User: A nanobody has to grip a STAS/SEC14 domain-containing protein from Rhodobacterales, at a site where loops meet a helix and charged side chains sit among greasy ones. How does it bury the hydrophobic parts while satisfying the polar groups?

The target is: MLKSASIEQTPTTRPDVFAFRIHGQVTQPDMEALGAYMNEVFDRFDKVSMLLIFDGYEGSETGASSGWESIKSRVRSPAKLDRYAHLGASKATERMVGALGAMLPVEAKGFDRADEDAAWAFVGARPA

The starting nanobody is: EVQLVESGGGLVQAGGSLRLSCVASGITLDDNLHAWYRQPPGNERDWVATIYGDRTFYADSVKGRFTVSRDNAKNTLYLQMNSLEPEDTATYYCWDGGHIIWGQGTLVTVSS

The predicted pose of the binder on its target:
């Protein structure tokens, strides 16, 4: 399971659904670790779903918007994303993450923190 | 050197039972997430059951009929399948989430 300084995987009831809690200031090594992990996962599954949980997120280290682009550019098989969701992002973060999701051939959706159950239902799993 | 090996598949009559085993080698099974999937003939691989720690989760189609368990002393994951139906015919695969690996699969054929 992925665990880095600011990104920690939350186990789910389904092995093909991947959830990550994002907190603090996200660094370039955090983004690289997430991208590498997801590519390893894509090598094992035909389709996966992904949920980003923003909980105490303080932005990205220098080059913040380009830091999130590092994940996008490192993902070799974006067509394998079935559903992509984010939970609890600020309006500014939601716009950035949502715009990146709109460039993917996947169903992308943002959820407020109050709608956590709906976010989990959307990706088809629950926290294990 | 790291592998999962399923066994216990075979031909069984509808209403019957089978227990599948998944033996890990080169790794130690622990409290990480493990699962069973199945691939019916001509179809994609479908999720069956998950075990994480002492919690278990099941697809609706098998709930109440199948039981997933783990024996860390034997380094083995099990799937007990009861009240088998022809729709359960598939190749069954085990999954280790800690090492992100599949087993080779074991065929289960349920006849009417």
């Amino acid at each position: 399971m992925l665990k880095s300084a600011s990104i920690e995987q939350t186990p789910t009831t389904r092995p093909d659904v991947f959830a990550f809690r994002i907190h603090g200031q996200v660094t370039q090594p955090d983004m690289e670790a997430l991208g590498a992990y997801m590519n390893e996962v894509f090598d094992r599954f035909d389709k996966v779903s992904m949920l980003l949980i923003f909980d105490g997120y303080e932005g990205s280290e220098t080059g913040a918007s380009s830091g999130w682009e590092s994940i996008k550019s490192r993902v070799r098989s974006p067509a394998k994303l079935d559903r992509y969701a984010h939970l609890g992002a600020s309006k500014a973060t939601e716009r950035m993450v949502g715009a990146l999701g709109a460039m993917l051939p996947v169903e992308a959706k943002g959820f407020d923190r109050a709608d956590e159950d709906a976010a989990w239902a959307f990706v088809g799993a629950r926290p294990a | 050197e790291v592998q999962l090996v399923e066994s216990g598949g075979g031909l069984v009559q509808a209403g019957g039972s089978l227990r599948l085993s998944c033996v890990a080698s080169g790794i130690t099974l622990d409290d990480n997430l493990h699962a069973w999937y199945r691939q019916p003939p001509g179809n994609e691989r479908d999720w069956v059951a998950t075990i994480y720690g002492d919690r278990t989760f099941y697809a609706d189609s098998v709930k109440g009929r199948f039981t997933v368990s783990r024996d860390n002393a034997k380094n083995t994951l099990y799937l007990q399948m009861n009240s088998l139906e022809p729709e359960d015919t598939a190749t069954y695969y085990c999954w280790d989430g800690g090492h992100i690996i599949w087993g080779q699969g074991t065929l289960v054929t349920v006849s009417s």

Expert: Numbering runs sequentially along each chain. All structures and outcomes here are computed, and experiments could disagree. Initially, the binder's L33, A35, Y37, W47 and W95 surround target P15, while its T50 hydrogen-bonds to the backbone of target T13. Binder I100 lies against the target helix at Y37, E40, V41 and R44. Each step edits the incumbent, the best design so far.

User: True or false: T50->S + Y52->L + F57->Y weakens predicted binding.

Expert: True, greatly. These CDR2 residues originally cover target P11, T13 and A128. Serine lacks threonine's methyl and leucine lacks tyrosine's ring, so packing may suffer, but the variant cannot be placed reliably.

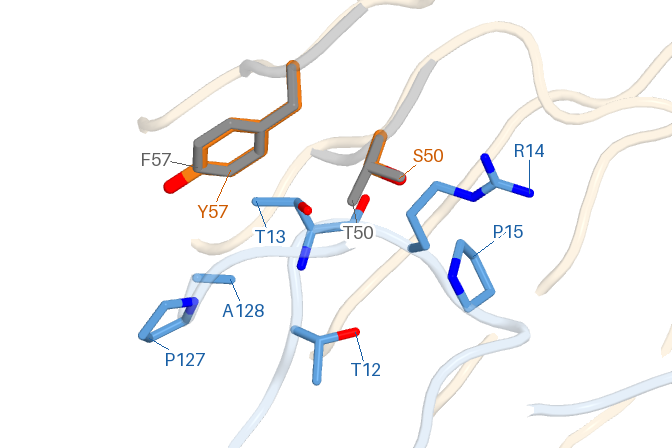
T50->S and F57->Y overlaid near target T13 and A128, with old side chains gray, new ones orange and target residues blue. Here and below, any dashes link polar atoms that lie close in one sampled model; the text goes by what most predictions agree on, which may be fewer bonds.

User: Does R55->F + F57->V + W95->G improve predicted binding?

Expert: No, it makes it much worse, leaving the pose uncertain. Phenylalanine lacks arginine's side-chain donors for the backbone of target A128, and glycine removes the CDR3 ring that spans target P15, R44 and F45.

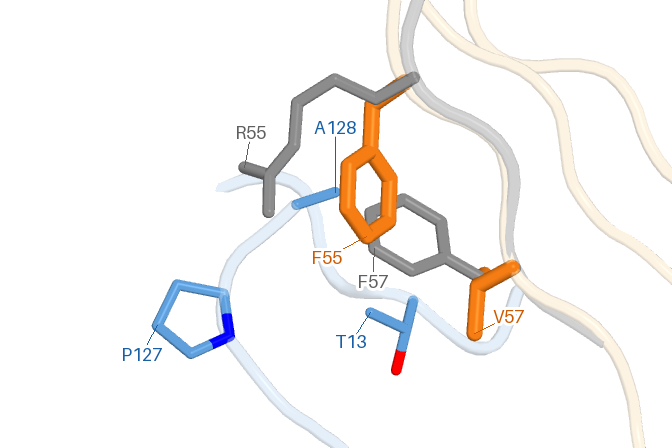
R55->F and F57->V overlaid near target T13 and A128.

User: With L33->G + T50->S + F57->I, is the binder predicted to be stronger or weaker?

Expert: Far weaker. No dependable arrangement emerges, plausibly because all three edits trim surface that covers target P15 or T13.

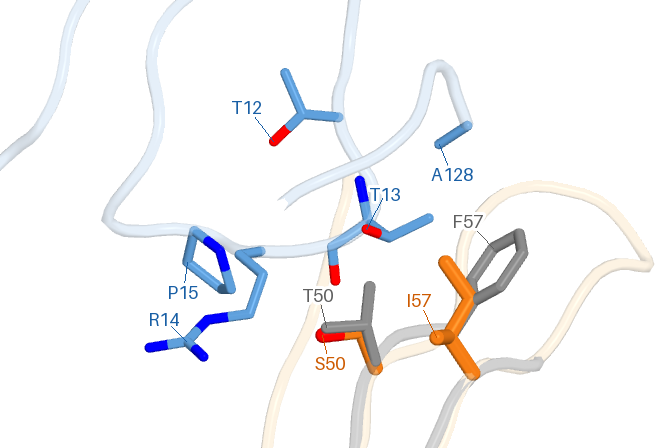
T50->S and F57->I overlaid near target T13 and P15.

User: True or false: F57->Y + G98->K + I100->V weakens predicted binding.

Expert: True, by a wide margin. Valine offers the target helix less surface, and lysine adds bulk and charge where glycine only grazes target M1. With the geometry unresolved, either explanation is tentative.

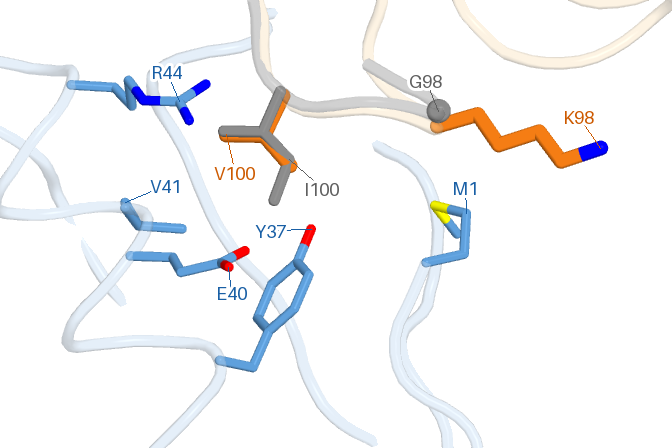
G98->K and I100->V near target M1, Y37 and V41.

User: Does L33->Y + T50->E + I100->Q improve predicted binding?

Expert: No, it falls sharply, and the docking is unclear. Glutamate may fit poorly against the backbone of target T13, while glutamine brings a polar amide to the hydrophobic patch at target Y37 and V41.

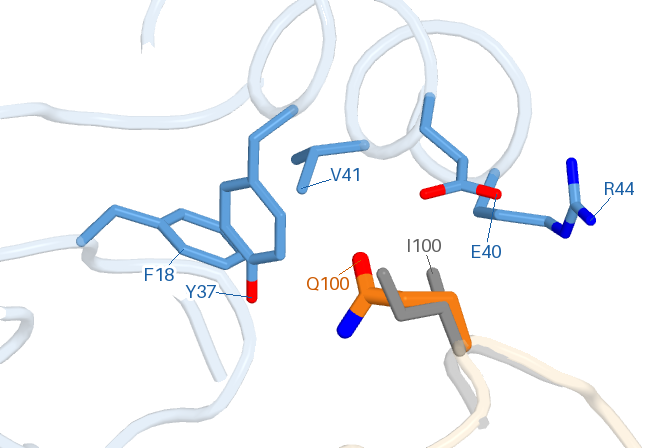
I100->Q overlaid near target Y37 and V41.

User: Would N32->H + Y52->I + I100->L give stronger or weaker predicted binding?

Expert: Stronger, so this becomes the incumbent. L100 keeps the backbone hydrogen bond to target R44 but packs only against target E40. I52 merely brushes the target, and position 32 has no steady contact before or after. Binder Y37 gains target F45, yet the contacts hardly explain the improvement.

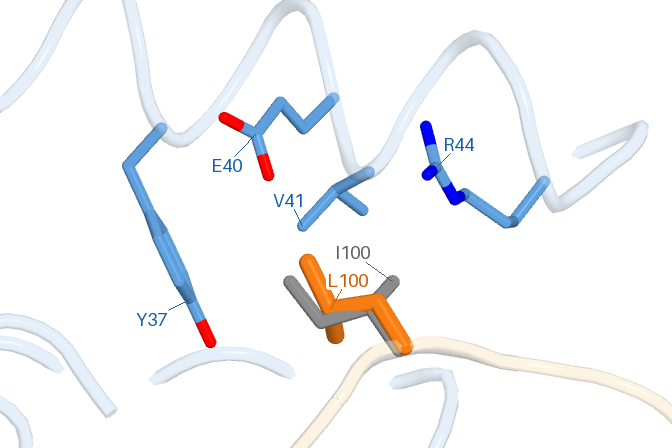
I100->L near target E40 and R44.

User: True or false: T50->R + I52->S + F57->S weakens predicted binding.

Expert: True, severely, with no trustworthy pose. Arginine may crowd target T13, and serine cannot replace the ring resting on it.

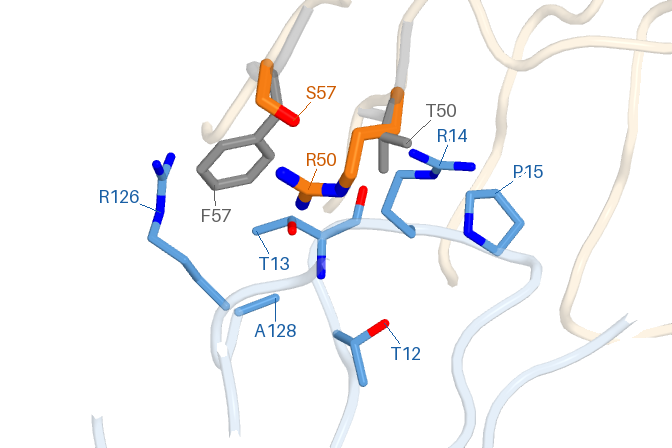
T50->R and F57->S overlaid near target T13.

User: Does F57->Y + G97->Q + G98->N improve predicted binding?

Expert: Yes, and all three edits carry forward. Y57 stays against target T13. Where the CDR3 glycines make no steady contact, Q97 now meets target P15 and N98 hydrogen-bonds to the backbone of target M1. Binder I52 also settles against target P11 and A128. The added reach probably helps, and F57->Y is evidently tolerable despite appearing in two losing steps.

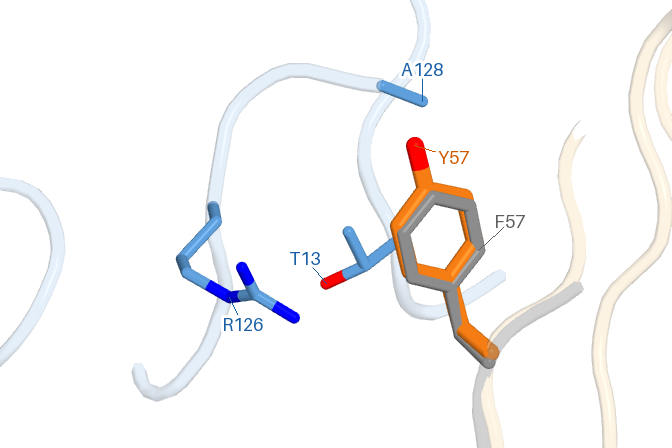
F57->Y near target T13 and A128.

User: Would you expect D30->K + H34->L + R55->K to bind more strongly or weakly?

Expert: More strongly in the prediction, making a new incumbent. Positions 30 and 34 have no steady target contact either way, and K55 gives up arginine's hydrogen bond to target A128. Binder L33 and Q97 gain target M1, and Q97 bonds to the backbone of target P15, though W47 loses target P15 and I52 loses target A128. The benefit may be indirect.

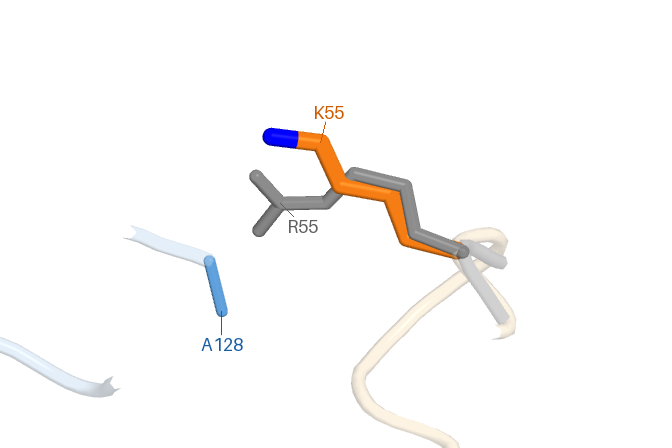
R55->K near target A128.

User: True or false: L33->F + Q97->R + L100->D weakens predicted binding.

Expert: True, heavily, and placement becomes doubtful. L33 and Q97 both cover target M1 and P15, where larger residues may crowd. Aspartate puts charge where the incumbent's L100 now touches target Y37 and V41.

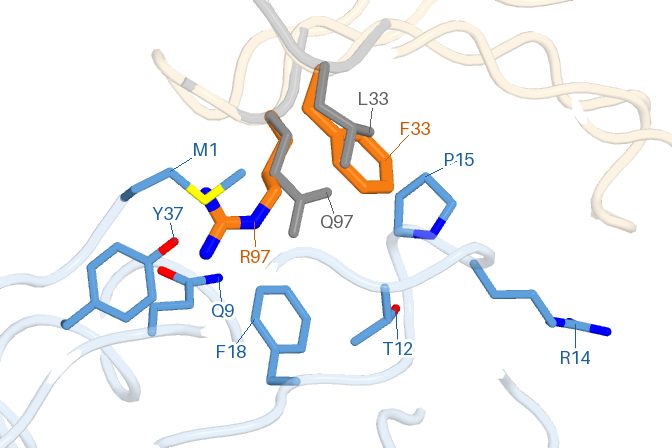
L33->F and Q97->R overlaid near target M1 and P15.

User: Does T50->S + Y57->D + L100->T improve predicted binding?

Expert: No, it is much worse. S50 keeps its hydrogen bond to target T13 but loses the packing. D57 adds a bond to T13 while losing target A128, and T100 trades target Y37 and V41 for R44. Binder L33 and Q97 release target M1, and Q97 loses its hydrogen bond. The new polar contact apparently cannot repay these losses.

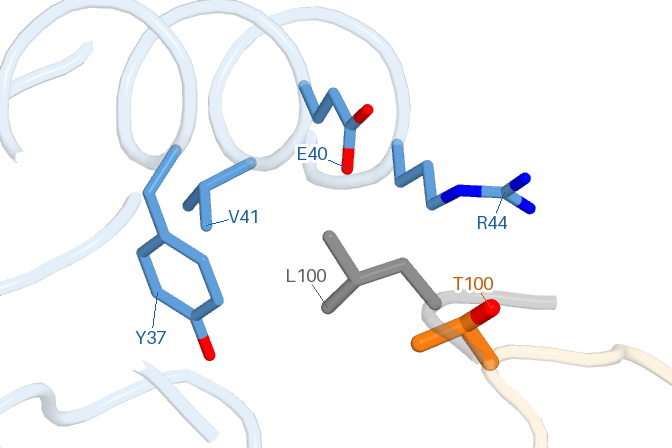
L100->T near target Y37, V41 and R44.

User: With A35->S + T50->L + Q97->D, is predicted binding stronger or weaker?

Expert: Much weaker, with no reliable fit. Leucine has no hydroxyl to offer target T13, while serine and aspartate increase polarity around the nonpolar ring of target P15.

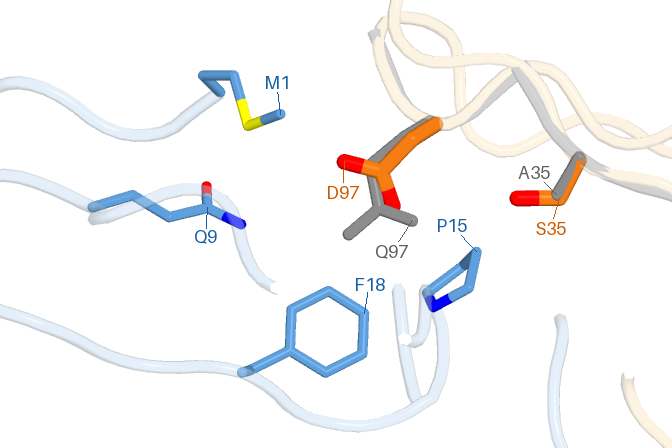
A35->S and Q97->D overlaid near target P15.

User: True or false: L33->F + Y57->N + W95->M weakens predicted binding.

Expert: True, markedly. F33 adds target P11 and T12, and binder Q97 gains a bond to target Q9. But N57 loses target A128, and M95 keeps only target F45, dropping P15 and R44. Binder Y37 and W102 also lose packing. Tryptophan's broad ring may be what ties loop and helix together.

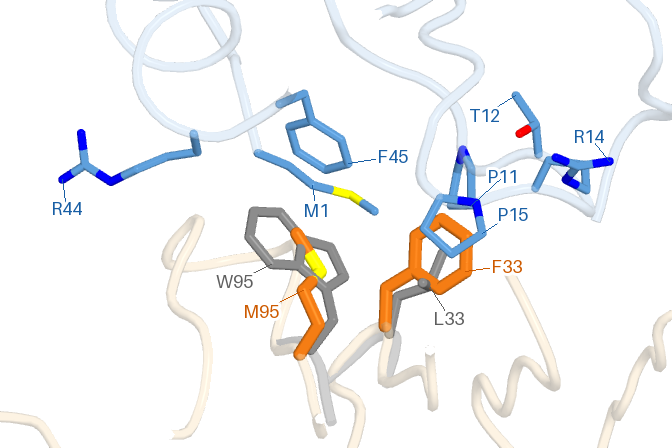
L33->F and W95->M near target P15, R44 and F45.

User: Does L33->D + Y57->I + N98->G improve predicted binding?

Expert: No, it drops substantially. D33 abandons target M1 and P15, I57 keeps target T13 without A128, and G98 loses a faint touch on target M1. Binder W47 regains target P15, but I52 and Q97 shed contacts. Charge seems a poor substitute for leucine's hydrophobic cover.

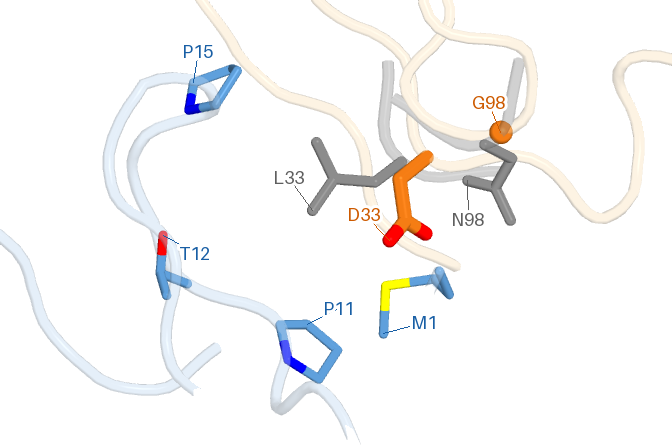
L33->D and N98->G near target M1 and P15.

User: Would A35->G + I52->L + Y57->V give stronger or weaker predicted binding?

Expert: Far weaker, and the orientation is unsettled. The edits remove a methyl at target P15, change the branching at target P11 and remove the ring at target T13. Shape seems to matter as well as hydrophobicity.

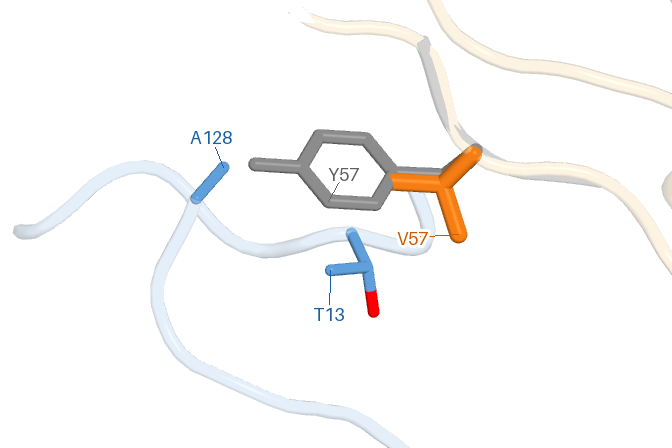
Y57->V overlaid near target T13 and A128.

User: True or false: L33->I + T50->D + L100->Q weakens predicted binding.

Expert: True, considerably, and the binder docks differently. I33 moves to target F18 and F45, D50 bonds to the backbone of target M1 instead of T13, and Q100 leaves the helix for target P15. This suggests the old residues help set the orientation.

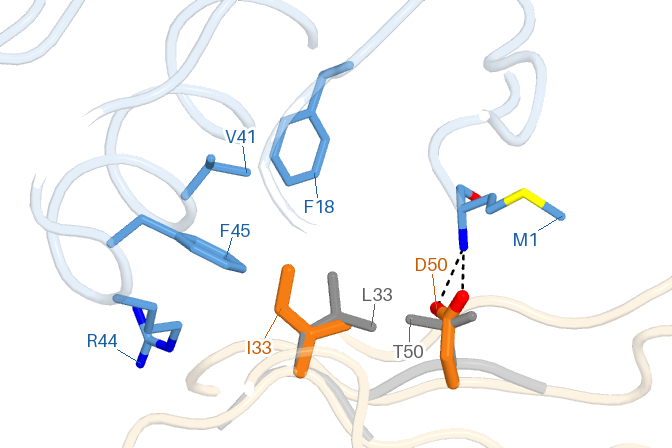
L33->I and T50->D near target M1, F18 and F45, with the old binder laid onto the new pose.

User: Does T50->G + Q97->E + L100->G improve predicted binding?

Expert: No, it is far worse, without a credible pose. The glycines strip side chains from target T13 and the helix, and glutamate lacks the amide donor that probably serves the backbone of target P15.

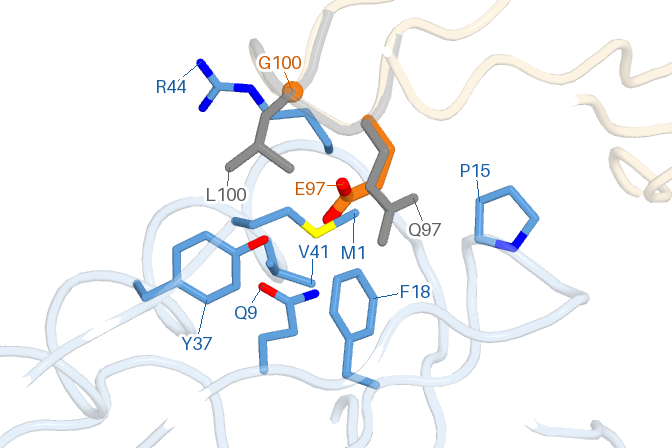
Q97->E and L100->G overlaid near target P15, Y37 and V41.

User: Which design comes out best?

Expert: The incumbent, carrying D30->K + N32->H + H34->L + Y52->I + R55->K + F57->Y + G97->Q + G98->N + I100->L. It is predicted to bind far better than the start, with a confidently modelled interface.

Its sequence is: EVQLVESGGGLVQAGGSLRLSCVASGITLKDHLLAWYRQPPGNERDWVATIIGDKTYYADSVKGRFTVSRDNAKNTLYLQMNSLEPEDTATYYCWDQNHLIWGQGTLVTVSS

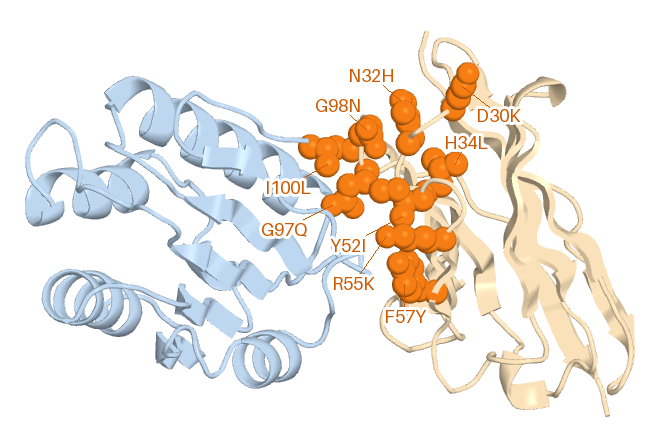
The final complex, target pale blue and binder pale orange, with changed side chains as orange spheres.

User: What does this target want from a binder?

Expert: The predictions favor nonpolar cover around target P15 from binder L33, A35 and W95, with Q97 adding an amide. At target T13 they favor threonine at binder position 50, which both packs and hydrogen-bonds, and an aromatic ring at 57. The helix suits leucine or isoleucine at binder position 100. Framework residues contribute too: binder Y37 and W102 bond to the backbones of target D16 and R44, and binder W47 rests against target R14.

The predictions disfavor shrinking these anchors, or putting charge at binder positions 33, 50, 97 or 100. Because edits always come in groups, each single-position preference remains an inference.